# Minibinder design against an AcrR family regulator

The target is an AcrR family transcriptional regulator from Microbacteriaceae.

Target sequence: MTTVPAEGRNARRKERTRAALVRAAQELLATGHAHDASIKAITELADVGFGSFFNHFENKAELFDAALTEVAQRYEEWLDERLSGVTDPLRRLSLSIRYTGRLHLSHPEQAHLLIGQYTALYAGKAPLDGRIRADVAGAMASLSPTIPRGPSTEISAMGSIGAVLAAASTLPEEDRAQLADSLVADVLRLIGADDAVIAELLGESLG

Starting binder sequence: MDEEEREEIMELLRSEEKGARDMKRRAKELYDIVKKNGPDNEEILKFLEATIKFMQKEIDGLKEEREEVEKSE

The two are predicted to dock like this:
């Protein structure tokens, strides 16, 4: 009889401690206190020992990068579920924008944290979420399969989506969906779609 | 490049420029709405300002690209 529980329990305890640190970091990001938080304050918020921090992270920057990466991964999973079976690139982008604009309804803290990632686009940093970026790129390629497109158009489309997400956080629920739907037209024009394509895509209901 | 290909590029550039102008206008409208909605939206307002500036840069660049295509005749 060989017990494995000590190593398994230890691994589970380490993962709980790491998750607690990541959750504390996400809270600090959401409340605007990430820049000023000491490692001691982070570990106190996470209800873990001070030394436990260094078992998981070399510094605060590594922790906050992990926190934002987790937010982006959960967003990608959420969006992937909603886009399941949709293969047309323009339809994927339209639905991506409309669902993302509605993220505040179901995941308001996650939506808030993503706003910061879209800000980095103007400085040339790729967003942590790869799904909506892929949808933008696919739509652009679909519209101009033989004409190369510059990277600034992609950045403009992504930044515009982020701006609408950020603004939607301050609006009543009924206005958020309308804003997201009107953004579809704006983004599609930005990447080169004509009015007939836009009208067809906007005629589709969110099932 | 032939005439048909050049016209396709010009139409794409005109559409992109219109989209950038429309998005710049939308970001300005959103800025005003967000500013009225409360005092704790400074991060969002900064992001909208950055969006407005980036859209202007995009408009300027698209005009330059259009002029270059016209000169390639």
């Amino acid at each position: 009889m060989t017990t494995v529980p000590a190593e398994g329990r230890n691994a589970r305890r380490k993962e709980r401690t790491r998750a607690a640190l990541v959750r504390a970091a996400q809270e600090l990001l959401a409340t605007g206190h990430a820049h000023d938080a000491s490692i001691k304050a982070i570990t106190e918020l996470a209800d873990v020992g001070f030394g436990s921090f260094f078992n998981h992270f070399e510094n605060k920057a590594e922790l906050f990068d992990a926190a934002l990466t987790e937010v982006a991964q959960r967003y990608e999973e959420w969006l992937d579920e909603r886009l399941s079976g949709v293969t047309d690139p323009l339809r994927r982008l339209s639905l991506s924008i409309r669902y993302t604009g509605r993220l505040h309804l179901s995941h308001p803290e996650q939506a808030h944290l993503l706003i910061g990632q879209y800000t980095a686009l103007y400085a040339g940093k790729a967003p942590l979420d790869g799904r909506i970026r892929a949808d933008v790129a696919g739509a652009m390629a679909s519209l101009s399969p033989t004409i190369p497109r510059g990277p600034s158009t992609e950045i403009s489309a992504m930044g515009s989506i982020g701006a609408v997400l950020a603004a939607a956080s301050t609006l009543p629920e009924e206005d958020r969906a309308q804003l997201a739907d009107s953004l579809v037209a704006d983004v599609l024009r930005l990447i080169g779609a004509d009015d007939a394509v836009i009208a067809e895509l906007l005629g589709e209901s969110l099932g | 490049m032939d005439e048909e290909e050049r016209e396709e590029i010009m139409e794409l550039l005109r559409s992109e420029e219109k989209g950038a102008r429309d998005m710049k206008r939308r970001a300005k409208e959103l800025y005003d709405i967000v500013k009225k909605n409360g005092p704790d939206n400074e991060e969002i307002l900064k992001f909208l300002e950055a969006t407005i500036k980036f859209m202007q840069k995009e408009i300027d660049g698209l005009k330059e690209e259009r002029e270059e295509v016209e000169k390639s005749e």

All structures and binding effects described here are predicted by computation, not measured in the laboratory.

## The N-terminal part of helix 2

The binder mutation p.Ile44Phe is predicted to weaken binding greatly. In the starting design, Ile44 rests against target Ala166 and Ala167, whereas the mutant cannot be placed on the target with confidence. Alanines leave a partner close to the helix backbone, so a rigid aromatic ring may fit poorly here. The starting design remains the parent, meaning the best design so far and the basis of the next mutant.

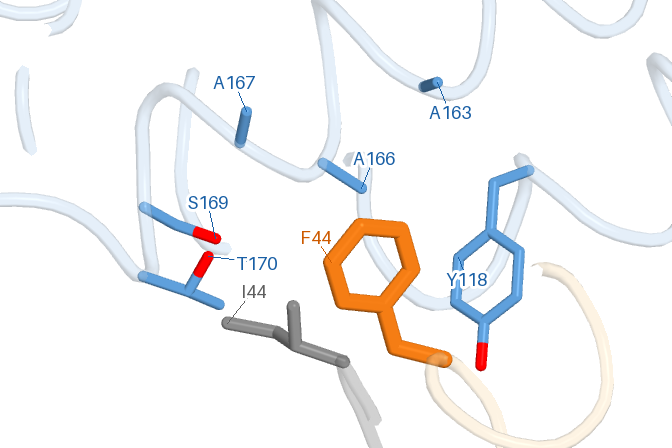
Binder p.Ile44Phe near target Ala166, Ala167 and Thr170, with the old side chain in gray, the new one in orange and target residues in blue. Only one of the repeated predictions is pictured each time, with dashes for its possible hydrogen bonds; the text counts only contacts that most of the models share.

One turn along the helix, p.Phe47Tyr is expected to give a weaker binder. Phe47 lies among target Tyr118, Thr119, Tyr122, Gly162 and Ala163. Tyrosine keeps most of these neighbors but trades Thr119 for Ile115, and binder Glu58 stops packing against target Ser152. The added hydroxyl may be hard to accommodate where the ring already has little room. The parent stays as it is.

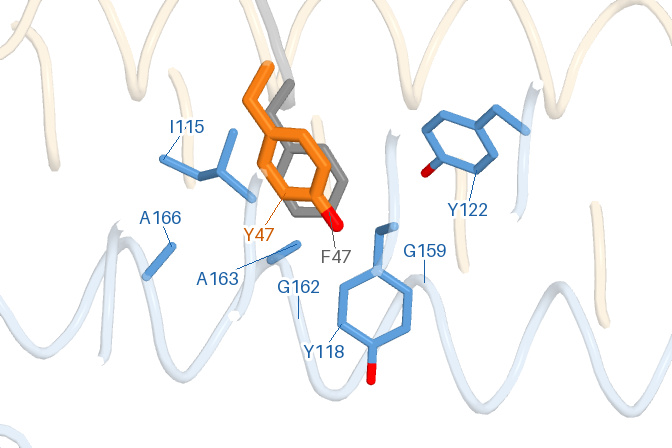
Binder p.Phe47Tyr among target Ile115, Tyr118, Tyr122, Gly162 and Ala163.

The mutation p.Glu43Gln is predicted to diminish binding. Binder Glu43 has no steady partner on the target, while the neutral glutamine reaches target Ile115, and binder Glu58 gains a hydrogen bond to target Thr153. These added contacts do not explain the result, and the mutation is dropped.

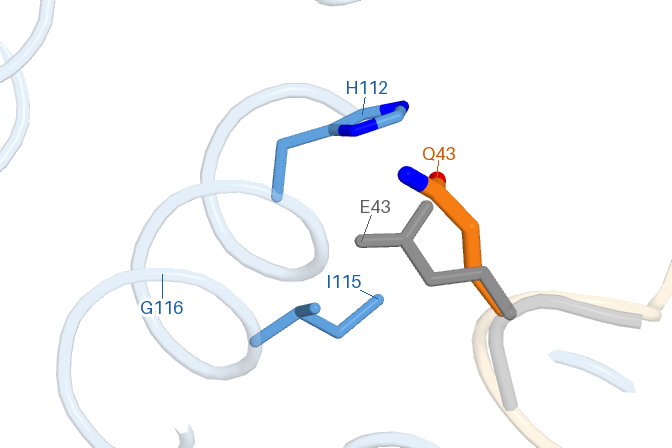
Binder p.Glu43Gln beside target His112, Ile115 and Gly116.

With p.Ile44Val, the design is expected to be a weaker binder. Valine is branched like isoleucine but has one carbon fewer. It still touches target Ala166, but meets Thr170 in place of Ala167. Together with the phenylalanine mutant, this suggests that the site suits an aliphatic side chain of isoleucine's size, and Ile44 stays.

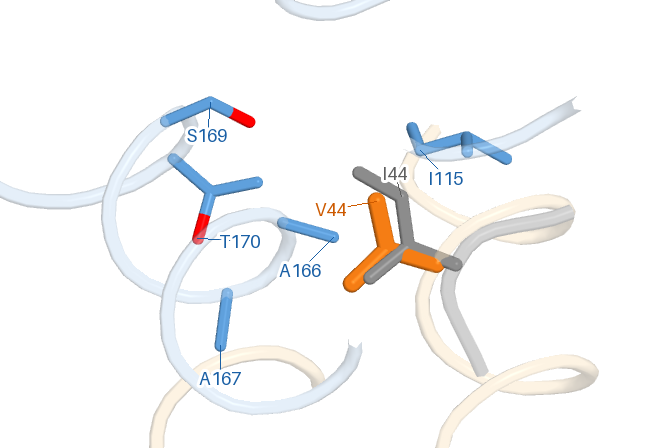
Binder p.Ile44Val with target Ile115, Ala166, Ala167 and Thr170.

## Helix 1 and the middle of helix 2

In helix 1, p.Leu12Val is predicted to weaken binding. Binder Leu12 lies against target Arg149 and the loop residue Gly192, while valine only grazes Arg149. The shorter side chain probably cannot span the gap, and valine is also generally less favorable in a helix. Leucine is retained.

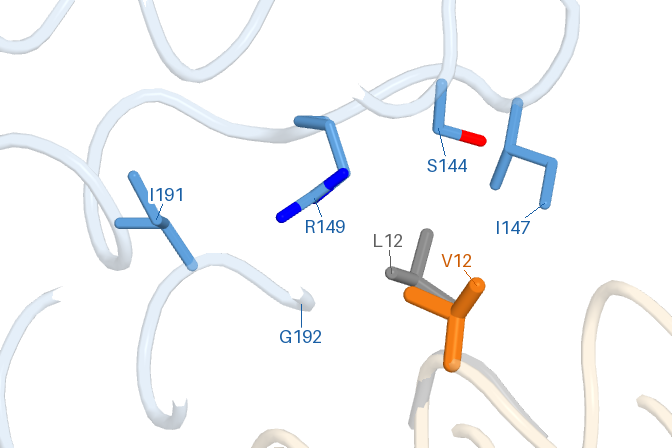
Binder p.Leu12Val near target Ile147, Arg149 and Gly192.

The mutation p.Lys18Ile leaves predicted binding about the same. Binder Lys18 sits near target Arg189, another positive charge, and isoleucine removes that pairing without finding a lasting contact of its own. The binder shifts, and its Glu16 exchanges a salt bridge with target Arg149 for hydrogen bonds to the backbone of Gly150 and Ser152. Binder Phe47 and Phe54 lose touch with target Thr119 and Ser156, respectively. Gains and losses may cancel, and the parent is kept.

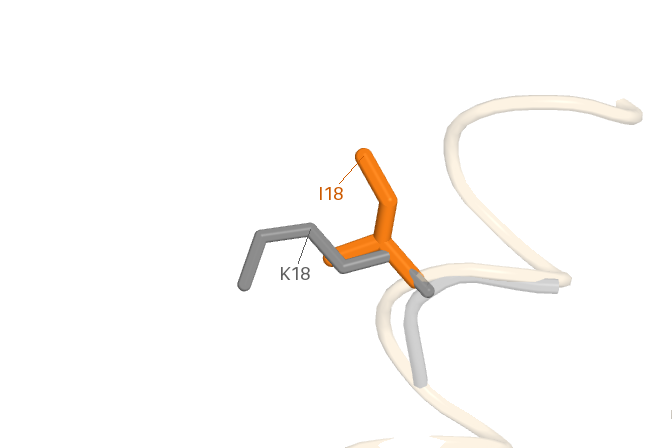
Binder p.Lys18Ile, with the old binder laid onto the new pose and no target residue close enough to draw.

In the middle of helix 2, p.Phe54Tyr is predicted to diminish binding. Either ring sits against target Tyr122, Ile155 and Ser156, so the contacts offer no explanation. A cost for partly burying the hydroxyl is one possibility. Phe54 remains in the parent.

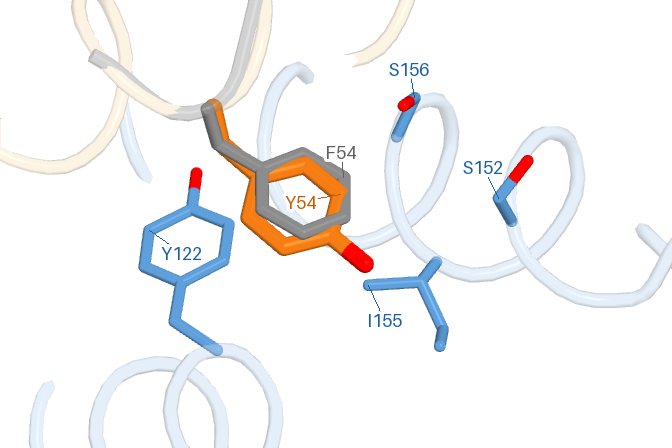
Binder p.Phe54Tyr beside target Tyr122, Ser152, Ile155 and Ser156.

The helix 1 mutant p.Asp22Tyr is expected to be a weaker binder. Asp22 only brushes target Asp186 and Arg189, while tyrosine leans on Asp186 and forms a hydrogen bond with it. The pose moves, however: binder Leu30 leaves target Ala167, and binder Glu16 gives up its salt bridge to target Arg149 for contacts with Gly150 and Ser152. Making room for the ring may cost more than the local hydrogen bond returns, and the mutation is not kept.

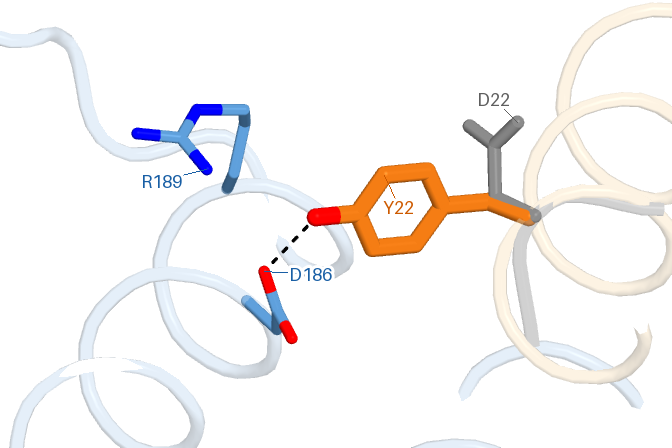
Binder p.Asp22Tyr near target Asp186 and Arg189, with the old binder laid onto the new pose.

## Helix 2 opposite target Thr119 and Ala163

The mutation p.Leu48Glu is predicted to diminish binding sharply. Binder Leu48 covers target Ala163, and with glutamate in its place no reliable bound arrangement emerges. The likely reason is the loss of a close nonpolar fit, made worse by a charge that an alanine surface cannot satisfy. The parent keeps Leu48.

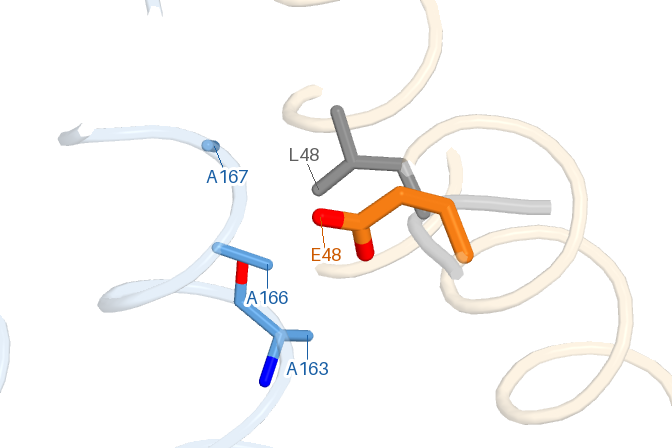
Binder p.Leu48Glu with target Ala163, Ala166 and Ala167.

At the neighboring position, p.Phe47Ala is predicted to boost binding greatly. Alanine keeps the contacts with target Thr119 and Ala163 and gives up those the ring makes with Tyr118, Tyr122 and Gly162. Helix 1 gains packing, with binder Glu16 against target Gly192, binder Met23 against target Val187, and binder Arg26 against target Leu179. Some contacts disappear, including the hydrogen bond from binder Arg26 to target Ser182 and the packing of binder Thr51 against target Tyr122.

A plausible reading is that the ring props the binder away from the target, while a methyl group lets both helices settle. That would also fit the result for the still larger tyrosine. A side chain with many contacts can thus still be too big for its site. This mutant becomes the parent.

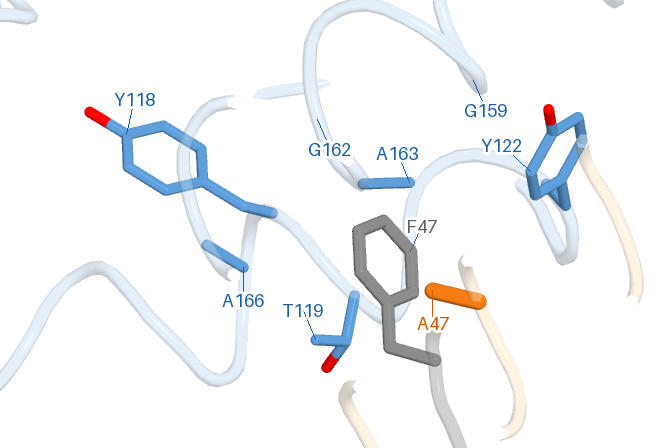
Binder p.Phe47Ala among target Tyr118, Thr119, Tyr122, Gly162 and Ala163.

On the new parent, p.Glu43Lys makes little difference to predicted binding. Binder Glu43 now touches target Thr119, and lysine does the same, while binder Glu58 picks up a salt bridge with target Arg149. Tolerance of a charge reversal suggests that the Thr119 contact does not depend on the sign of the charge. The mutation is not carried forward.

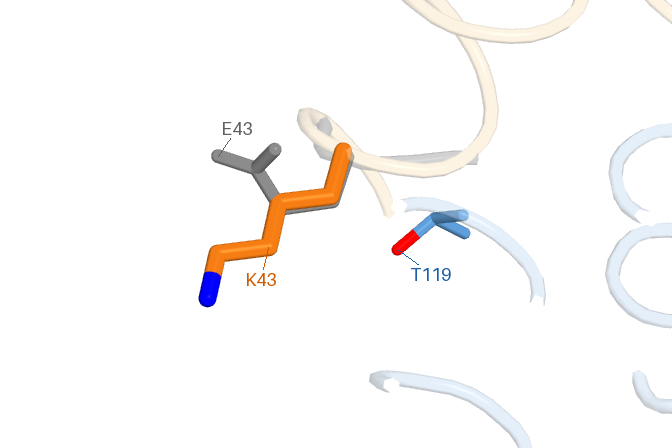
Binder p.Glu43Lys next to target Thr119.

The mutant p.Leu48Met is expected to be a much weaker binder. In this parent, Leu48 spans target Ala163 and Ala167, whereas methionine meets Ala166 and the binder changes position. Binder Glu11 and Leu12 gain contact with target Pro148, but binder Ile9 leaves target Ile147, and binder Glu16 loses both its salt bridge to target Arg149 and its contact with Gly192. Since methionine is also nonpolar, leucine's branched shape appears to matter for seating the helix. Leu48 stays.

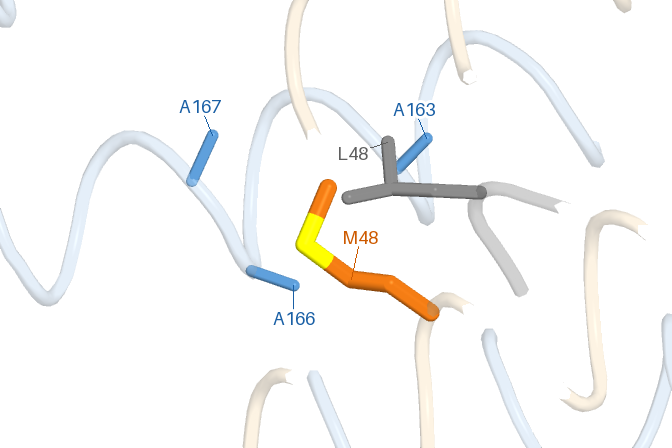
Binder p.Leu48Met opposite target Ala163, Ala166 and Ala167.

## Helix 1 beside target Arg189 and the loops

The mutation p.Lys18Glu is predicted to weaken binding substantially. Both side chains lie against target Arg189, and glutamate removes the like-charge pairing but forms no salt bridge. On helix 2, binder Glu43 and Ile44 lose target Thr119 and Ile115, respectively, and a backbone hydrogen bond between binder Thr51 and target Tyr122 disappears. Local charge would suggest the opposite outcome, so these distant losses may be responsible, though their cause is unclear. The parent is unchanged.

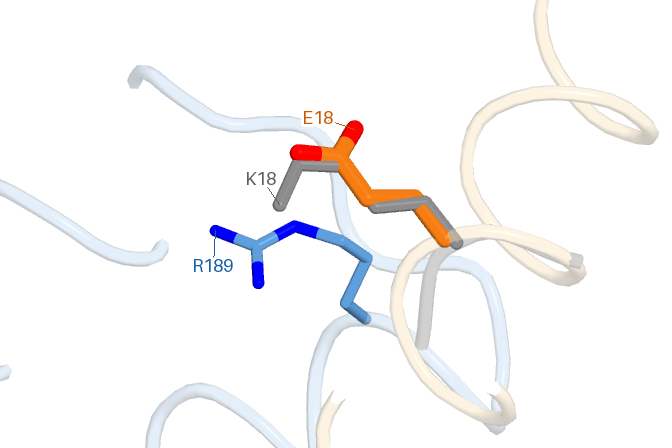
Binder p.Lys18Glu next to target Arg189.

Nearby, p.Glu16Gln is predicted to strengthen binding. Binder Glu16 forms a salt bridge with target Arg149 and touches Gly192. Glutamine keeps the Gly192 contact and replaces the salt bridge with hydrogen bonds to the backbone of target Pro148 and Leu190. Its amide can donate hydrogen bonds to backbone carbonyls, which a charged carboxylate cannot, and this may anchor the helix better than pairing with a flexible arginine.

Binder Leu13 and Glu65 also come against target Pro148, and binder Phe54 reaches target Ser152. Binder Ile9 leaves target Ile147, while target Arg189 loses both its salt bridge with binder Asp22 and its like-charge pairing with binder Lys18. The mutant, carrying p.Glu16Gln + p.Phe47Ala, becomes the parent.

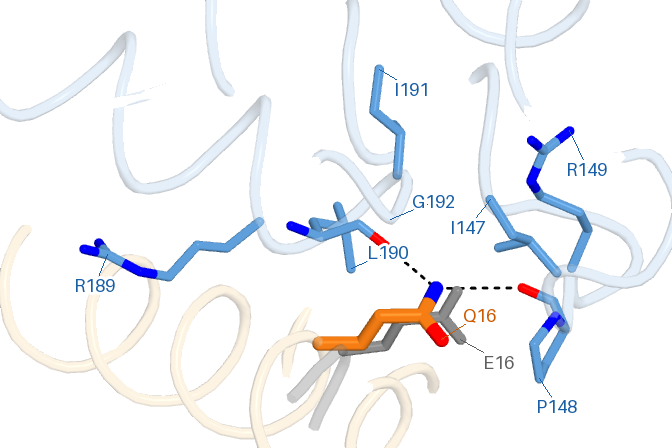
Binder p.Glu16Gln among target Pro148, Arg149, Leu190 and Gly192.

With p.Leu12Ile, binding is expected to stay about level. Binder Leu12 here touches target Ile147 and Gly192. Isoleucine retains only Ile147, and binder Glu58 gains a hydrogen bond to target Ser152. Set beside the valine mutant, this suggests that size matters more than branching at position 12, although the parents differ. Leu12 is kept.

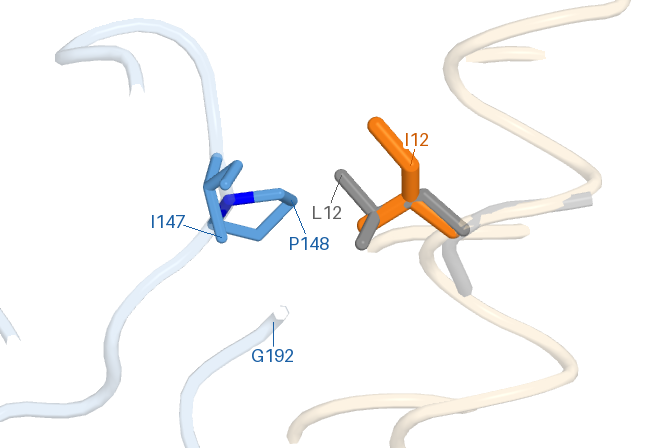
Binder p.Leu12Ile near target Ile147, Pro148 and Gly192.

## Helix 2 over target Ala163 and Ala167

The mutation p.Leu48Trp is predicted to diminish binding greatly. Tryptophan keeps leucine's contacts with target Ala163 and Ala167 and adds a hydrogen bond to the Ala163 backbone. Other contacts appear too, such as binder Met23 with target Val187. However, binder Arg26 and Ile44 part from target Ser182 and Thr119, respectively, and binder Asn37 loses its hydrogen bond to the backbone of target Thr170. The bulky indole probably disturbs the close fit that leucine allows, and the mutation is dropped.

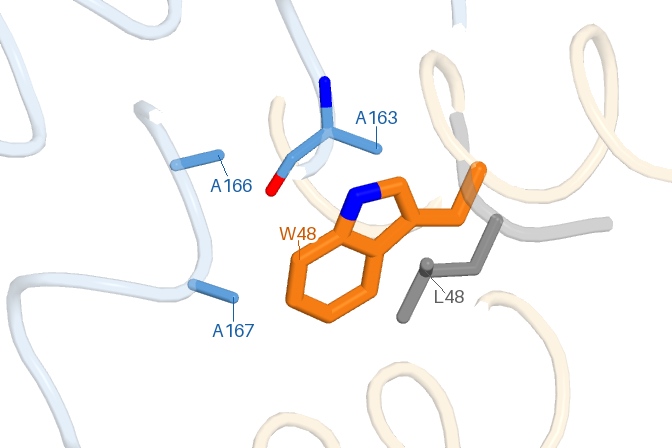
Binder p.Leu48Trp beside target Ala163, Ala166 and Ala167.

## The whole interface

The best design overall is p.Glu16Gln + p.Phe47Ala. It is expected to be a much stronger binder than the starting design, and its interface is modelled with confidence.

Final binder sequence: MDEEEREEIMELLRSQEKGARDMKRRAKELYDIVKKNGPDNEEILKALEATIKFMQKEIDGLKEEREEVEKSE

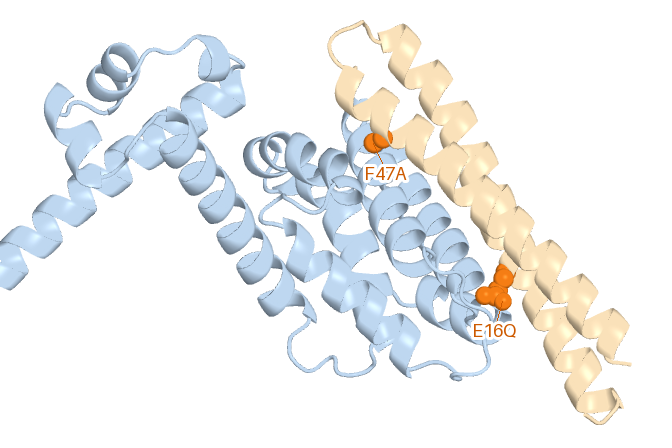
The final complex, with the target in pale blue, the binder in pale orange and the side chains changed by p.Glu16Gln + p.Phe47Ala as orange spheres.

The predictions favor a closely fitted nonpolar face on helix 2 against target Ala163, Ala166 and Ala167. On the binder, that means isoleucine at 44, a small side chain such as alanine at 47, and leucine at 48. Further along, phenylalanine is preferred to tyrosine at binder position 54, against target Tyr122 and Ile155.

On helix 1, the predictions favor an aliphatic side chain of leucine's size at 12 and a neutral amide at 16 that can hydrogen-bond to the target backbone. The modelled interface also includes packing by binder Met23, Leu30 and Met55, a salt bridge from binder Arg26 to target Asp186, and hydrogen bonds from binder Thr51 and Glu58, although no mutant tests these positions.

In the binder, the predictions argue against aromatic rings at 22, 44, 47 and 48, valine at 12 or 44, glutamate at 18 or 48, methionine at 48 and, in the starting design, glutamine at 43. They appear to favor side chains that let both helices sit well on the target over those that merely add a local contact.